The target was the quinol monooxygenase YgiN from Acidaminobacter.

Target sequence: MIKVVSKNQVPTENIEAFKALAAKMVEETVKEDGCIDYALFEDESNPNVLVFVETWESKAHLEAHFQAPHFKLYVPQMGELRTDKELSILKTV

Starting minibinder sequence: SASLYLRAFEAVARELRERAQALDRLLQSGRVSREEARERAERILDELFREAERHIEAVRRSGLSRREKERLIEQIRDVKFEVTIYIQARFIAV

The predicted pose of the binder on its target:
């Protein structure tokens, strides 16, 4: 089981566009084999911090996600809307 | 010996990680755009995947025991995964 936490710093003017793209990502990603959980969250005290929290069944399922058509379509667009990111890919202890 | 297969892939993976580190320095210095860095990172990933498949196939064709083949393939996949997430985290994924 793999947990992913992706923190994105998103300027105020780009928040709505980022959320719209994220909603499209969520809609397609939850259909993927091995996707256990996938959602976008907002930091409670900082609306400019938008966080993907994900759970994948295996490393192989996460790797397949990186090759998915919706990943290739939406991820670059979200990348243009953020100023920074921090990605953590975590295994069970 | 069985360790030669893993060491051969580790050398390739190390070289590809070093190329990604150099690309990160170009990105941080402003010498390449985010879009160009992403495109170059994707090409590094493509090479990593092709090299991983080539090394896994060499293990499959070897005279090693089935148990040793499974162990080596798993180790190669773990090394591939570590380089993959390094590149994804810096250049591609959200």
């Amino acid at each position: 089981m793999i947990k992913v936490v992706s923190k994105n710093q998103v300027p105020t003017e780009n928040i709505e566009a980022f959320k719209a793209l994220a909603a499209k990502m969520v809609e397609e990603t939850v259909k993927e084999d091995g996707c256990i959980d996938y959602a976008l969250f907002e930091d409670e005290s900082n609306p400019n911090v938008l966080v993907f929290v994900e759970t994948w069944e295996s490393k192989a399922h996460l790797e397949a996600h990186f090759q998915a058509p919706h990943f290739k379509l939406y991820v670059p667009q979200m990348g243009e809307l953020r100023t920074d990111k921090e990605l953590s890919i975590l295994k069970t202890v | 010996s069985a360790s030669l297969y893993l060491r051969a892939f580790e050398a390739v993976a190390r070289e590809l990680r070093e190329r990604a580190q150099a690309l990160d320095r170009l990105l941080q210095s402003g010498r390449v755009s985010r879009e160009e860095a992403r495109e170059r990172a994707e090409r590094i990933l493509d090479e990593l995947f092709r090299e991983a498949e080539r090394h896994i196939e060499a293990v499959r064709r070897s005279g090693l025991s089935r148990r040793e083949k499974e162990r080596l393939i798993e180790q190669i996949r773990d090394v591939k995964f570590e380089v993959t997430i390094y590149i994804q985290a810096r250049f591609i994924a959200v």

All structures and binding outcomes described here were computed by a model, and none was measured.

The first variant combined R34H, R38M and F81Q. On binder helix 2, R34 had hydrogen-bonded to the backbone of target R82 and T83, and R38 had rested against target P76. On helix 3, F81 had packed against target K59, L62 and E63. Predicted binding was much weaker, and the starting design was retained. The variant could not be placed reliably on the target, so no new contacts could be assigned. Losing both arginines and an aromatic ring may have removed too much support at once.

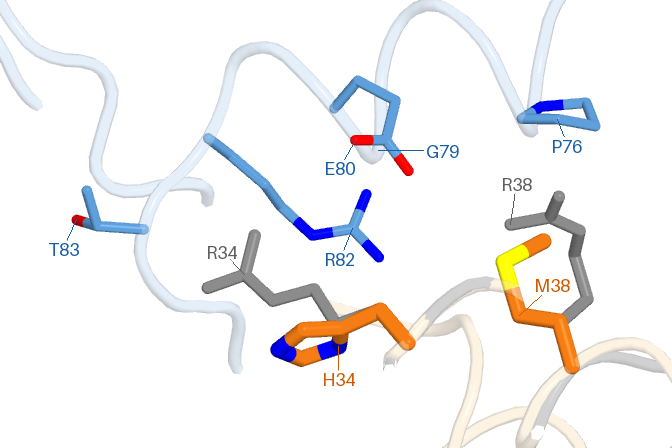
R34H and R38M near target P76, R82 and T83, with the variant laid onto the starting pose, old side chains in gray, new ones in orange and target residues in blue. These views use one predicted model apiece and draw its polar contacts as dashes; only those that persist from model to model count as bonds in the text.

Q21E, E35G and Q88A came next. Binder Q21, on helix 1, and E35, on helix 2, had no lasting contact with the target, while Q88 on helix 3 lay against target F66 and made a backbone hydrogen bond to target K85. Predicted binding strengthened, making this the best design so far. A88 still met F66, and binder F49, K80 and T84 gained packing against target E63, although the bonds from Q88 and A89 to K85 and from R34 to R82 were lost. The small alanine may have let the helix settle closer, but its effect was not isolated.

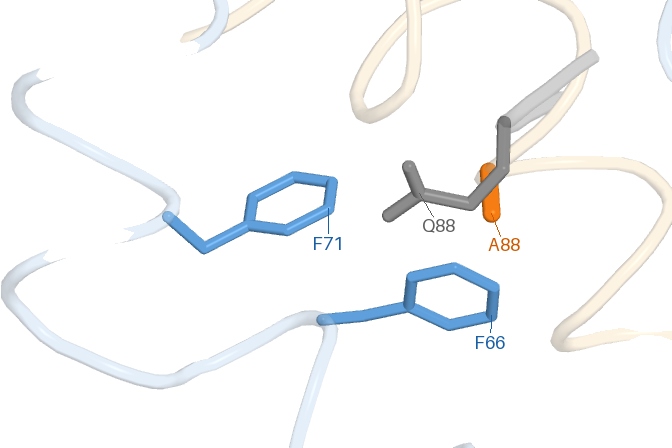
Q88A beside target F66 and F71.

R38A, E39I and F49M all fell on binder helix 2, where R38 contacted target P76, E39 had no steady partner and F49 packed against target E63 and Q67. This variant was predicted to bind far more weakly and was dropped. A38 and I39 made no stable contact, and M49 kept only Q67. Thinner packing along this helix probably outweighed the new hydrogen bonds from binder T84 and A89.

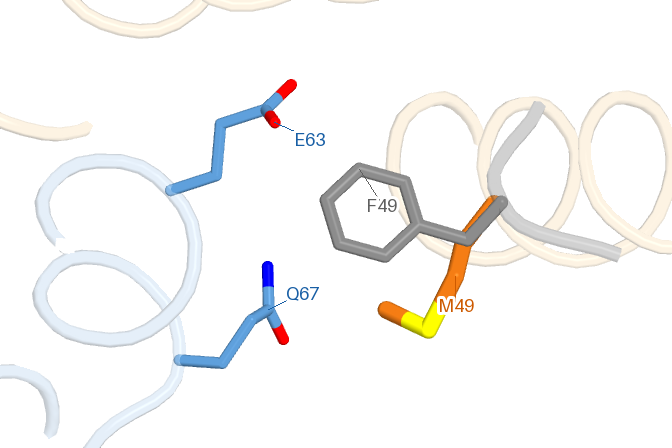
F49M with target E63 and Q67.

Another variant carried E42Y, D46K and K80H. On binder helix 2, E42 and D46 had only grazed target K72 and Q67, respectively, while K80 on helix 3 formed a salt bridge with target E63. Predicted binding was essentially unchanged, and the swaps were not kept. Y42 hydrogen-bonded to the target backbone at F66 and packed against Q67 and K72, but K46 found no partner and H80 hardly reached E63. The tyrosine's gains may have offset the lost salt bridge.

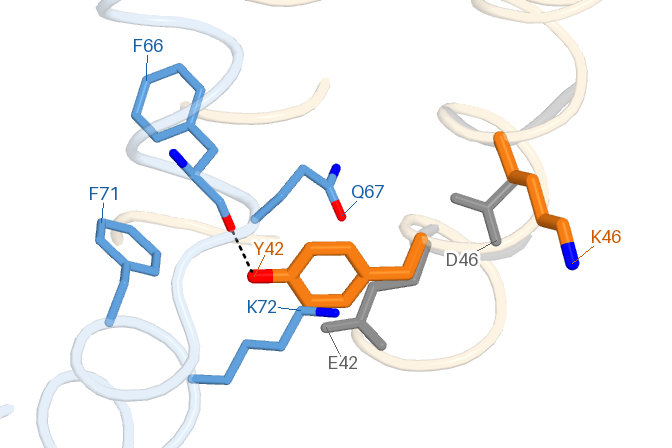
E42Y and D46K near target F66, Q67, F71 and K72.

The single swap I92F changed a residue near the end of binder helix 3 that packed against target F71. The model predicted weaker binding, so isoleucine stayed. F92 still contacted F71, and binder F81 gained a backbone hydrogen bond to target E63. These contacts did not explain the decline, though a rigid ring may have fitted less well than a branched aliphatic chain.

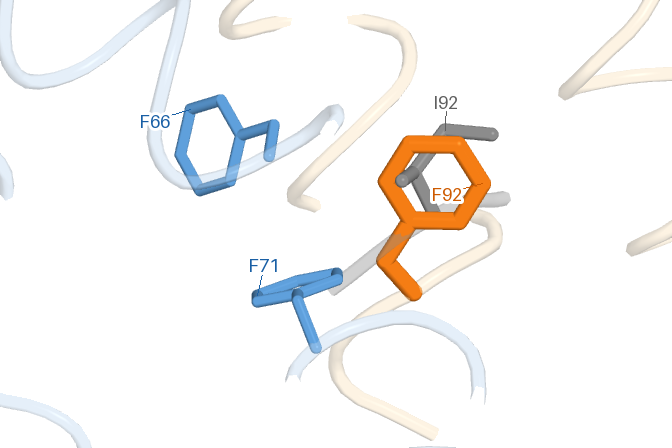
I92F next to target F66 and F71.

D46Q, A88I and V94L were tested together. Binder D46 had brushed target Q67, A88 sat against target F66, and the terminal V94 made a backbone hydrogen bond to target R82. Predicted binding weakened, and the variant was set aside. Q46 had no steady contact, I88 remained on F66, and L94 scarcely touched R82. Binder A93 also lost its backbone bond to target K85, suggesting that the bulkier side chains had displaced the binder's tail.

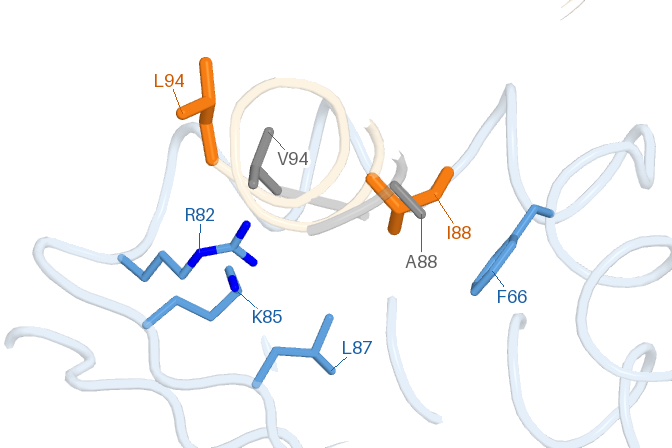
V94L and A88I with target F66, R82, K85 and L87.

R38L, E42Q and A88E replaced the binder residues that packed on target P76, grazed K72 and lay against F66, respectively. The result was much weaker predicted binding, and none was retained. L38 barely reached P76, Q42 made only glancing contacts, and binder V94 lost its bond to target R82. E88 placed a carboxylate against the ring of F66, a poor partner for negative charge, which probably compounded the loss at P76.

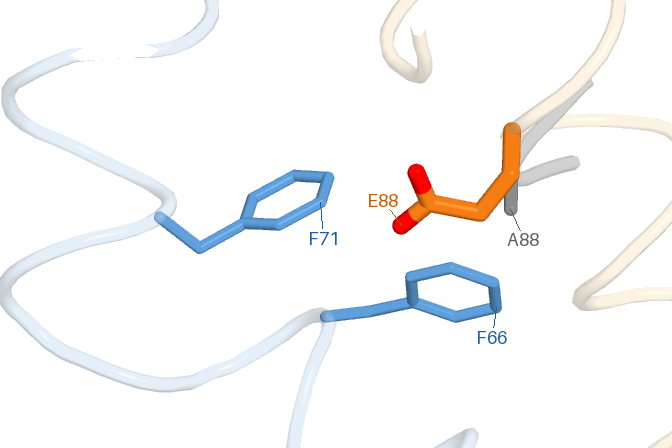
A88E beside target F66 and F71.

F81I alone altered the binder ring that spanned target K59, L62, E63 and I89. Predicted binding was far weaker, so phenylalanine was kept. I81 contacted K59, A60 and E63 but neither L62 nor I89, and the binder shifted on the target. Binder E82 took over the salt bridge to K59 from D78, and T84 left F66. The ring's reach to the hydrophobic L62 and I89 appeared to help hold helix 3 in place.

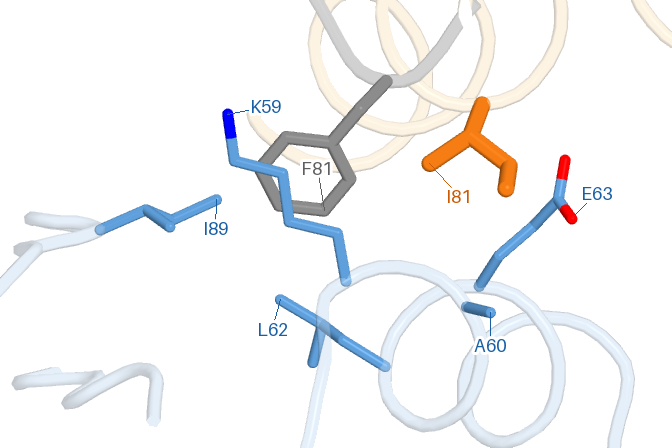
F81I among target K59, A60, L62, E63 and I89.

F49M was then paired with A89K and R90N. Binder F49 had packed against target E63 and Q67, while on helix 3, A89 barely met target L87 and R90 had no lasting contact. The combination gave stronger predicted binding and became the best design so far. M49 stayed on E63, and K89 packed against L87, presumably through its long aliphatic stem. Binder L45 and D46 gained packing and a hydrogen bond, respectively, with target Q67, and T84 hydrogen-bonded to E63. Since F49M had also appeared in a much weaker variant, its accompanying swaps evidently mattered.

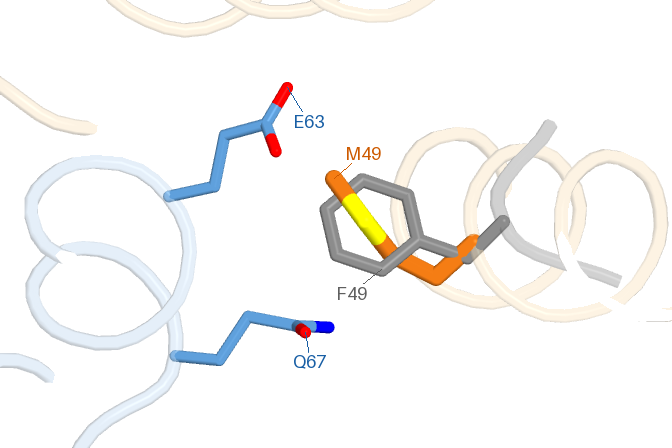
F49M alongside target E63 and Q67.

The next variant carried F81Y, K89E and V94S. Binder F81 had contacted target K59, L62 and E63, K89 lay on L87, and V94 bonded through the backbone to R82. Binding was predicted to be weaker, and the swaps were discarded. E89 and S94 preserved the earlier contacts, but Y81 lost L62 and binder D46 lost its bond to target Q67. A hydroxyl may have been unwelcome near L62, although the other swaps could have contributed.

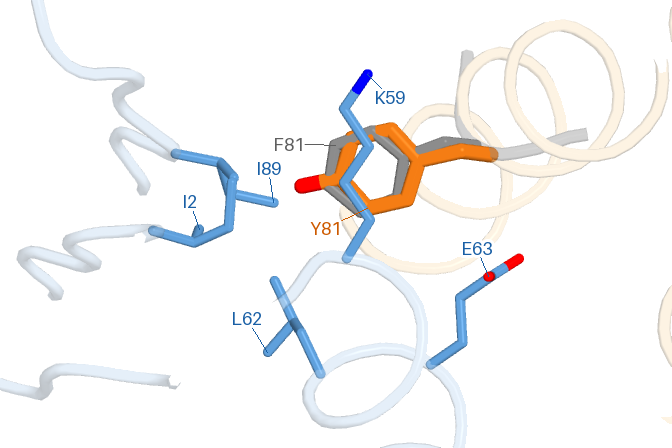
F81Y with target I2, K59, L62, E63 and I89.

D46E, K80Y and F81L changed the binder's hydrogen-bond partner for target Q67, its salt-bridge partner for E63, and the ring against K59, L62 and E63. A large drop in predicted binding followed, leaving the best design so far in place. No dependable binding arrangement emerged. Given the F81I result, losing the ring was a likely cause, perhaps worsened by losing the lysine's charge.

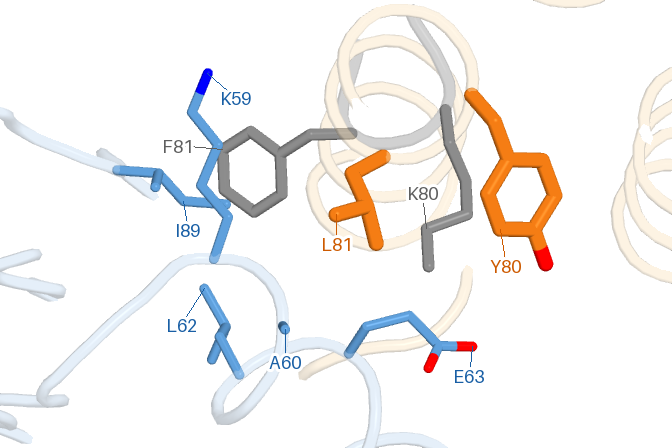
F81L and K80Y near target K59, A60, L62, E63 and I89.

T84N, I85V and V94A followed. On binder helix 3, T84 had hydrogen-bonded to target E63 and packed against E63 and F66, and I85 contacted target I89. V94 bonded to target R82. Predicted binding was weaker, and the variant was not carried forward. N84 kept E63 but lost F66, V85 stayed on I89, and A94 hardly touched R82. Contacts from binder D46 and M49 also disappeared. Asparagine lacks threonine's methyl group, which may account for the lost packing on F66.

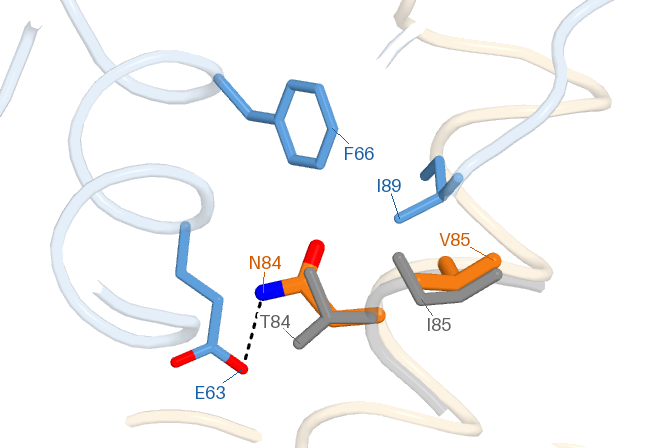
T84N and I85V with target E63, F66 and I89.

L45Y changed only a leucine on binder helix 2 that rested against target Q67. Predicted binding was stronger, and this became the best design so far. Y45 packed across target E63, F66 and Q67 and hydrogen-bonded to the backbone of E63, while binder I92 moved from target F71 to F66. Tyrosine probably suited this site because its ring covered more of the target helix and its hydroxyl could reach a backbone carbonyl.

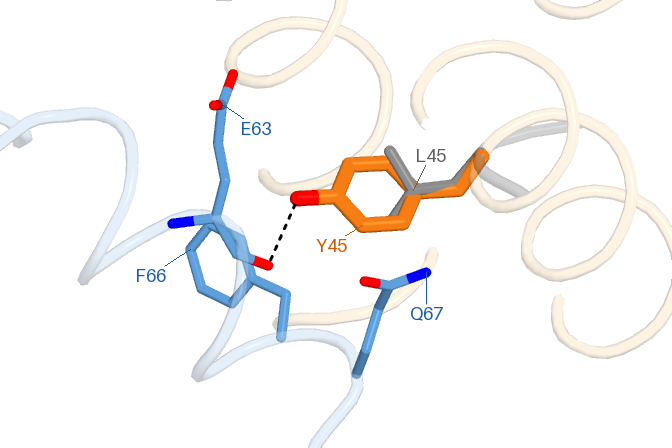
L45Y against target E63, F66 and Q67.

E10Q, R38A and T84V were then combined. Binder E10, on helix 1, had no steady target contact, R38 lay on target P76, and T84 packed against target E63 and F66 while hydrogen-bonding to E63. The variant had weaker predicted binding and was rejected. Neither Q10 nor A38 engaged the target. V84, similar in shape to threonine, kept the packing but had no hydroxyl to bond with E63. Either that loss or the one at P76 could have been responsible.

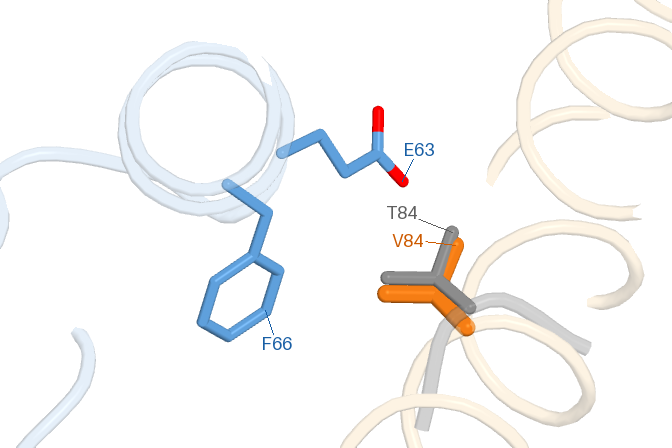
T84V beside target E63 and F66.

Y45L, I85V and I92V each shortened a binder side chain. Y45 had covered target E63, F66 and Q67, I85 touched target I89, and I92 packed against F66. Predicted binding weakened, so the larger residues remained. L45 reached only Q67, V85 kept I89, and V92 merely skimmed target F71 and V75. Reduced cover of F66 and the lost tyrosine hydrogen bond were plausible causes, consistent with the earlier gain from L45Y.

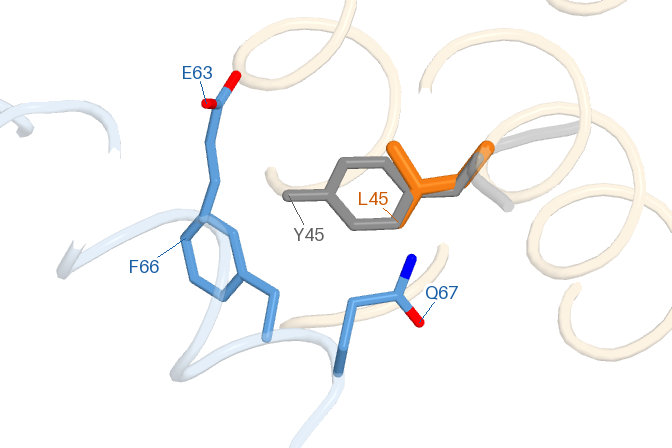
Y45L with target E63, F66 and Q67.

R38A was also tested by itself, replacing the binder arginine that lay against target P76. Weaker binding was predicted, and arginine was retained. A38 made no lasting contact, and a new salt bridge between binder E42 and target K72 did not compensate. Arginine's long side chain seemed to provide a reach to the proline that alanine, and earlier leucine, lacked.

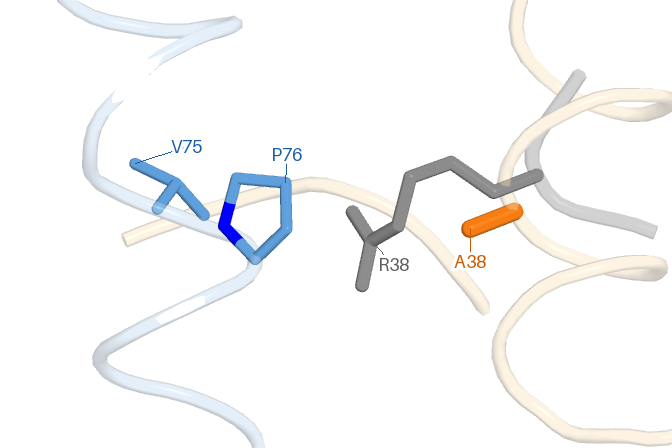
R38A near target V75 and P76.

D78W replaced the aspartate on binder helix 3 that formed a salt bridge with target K59. Predicted binding was weaker, and the swap was not adopted. W78 packed against K59, but a neutral ring apparently could not make up for the lost charge pair.

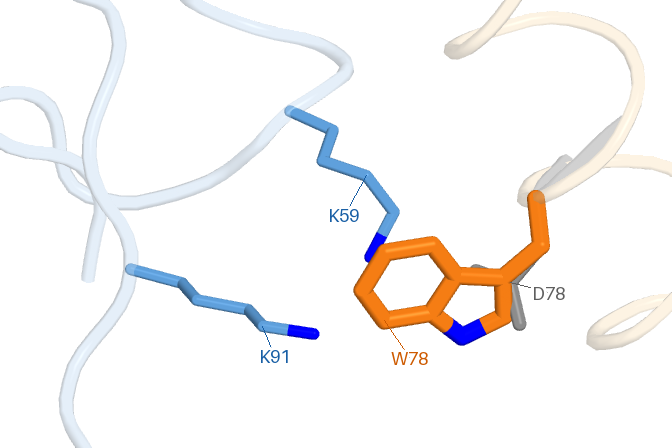
D78W with target K59 and K91.

The best design overall was the L45Y variant, which also carried Q21E, E35G, F49M, Q88A, A89K and R90N. Its predicted binding was much stronger than that of the starting design, and its interface was modelled with confidence.

Final minibinder sequence: SASLYLRAFEAVARELRERAEALDRLLQSGRVSRGEARERAERIYDELMREAERHIEAVRRSGLSRREKERLIEQIRDVKFEVTIYIAKNFIAV

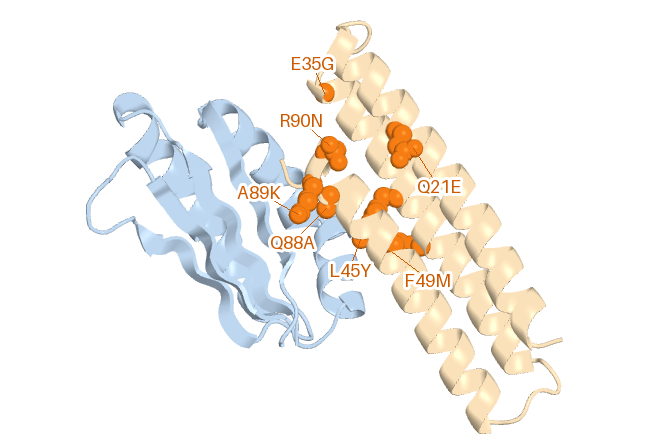
The final complex, with the target in pale blue, the binder in pale orange and side chains that differ from the start as orange spheres.

The predictions favored a binder whose helices 2 and 3 covered the target's helical face from K59 to Q67. Single swaps gave the clearest evidence. They supported phenylalanine at binder position 81 to reach target L62 and I89, and tyrosine at 45 to combine packing with a backbone hydrogen bond at target E63. They also supported arginine at 38 for target P76, an acidic residue at 78 for target K59, and isoleucine over phenylalanine at 92.

Combined swaps suggested, less firmly, a small residue at binder position 88 against target F66, and threonine at 84 to serve both E63 and F66. Binder D46 and K80 supplied polar partners for target Q67 and E63, while I85 and K89 covered target I89 and L87. Binder A93 and V94 held target K85 and R82 through backbone bonds. The predictions disfavored replacing F81, shortening R38 and trading the D78 salt bridge for bulk, and more tentatively, placing a large or charged side chain at 88 or altering V94.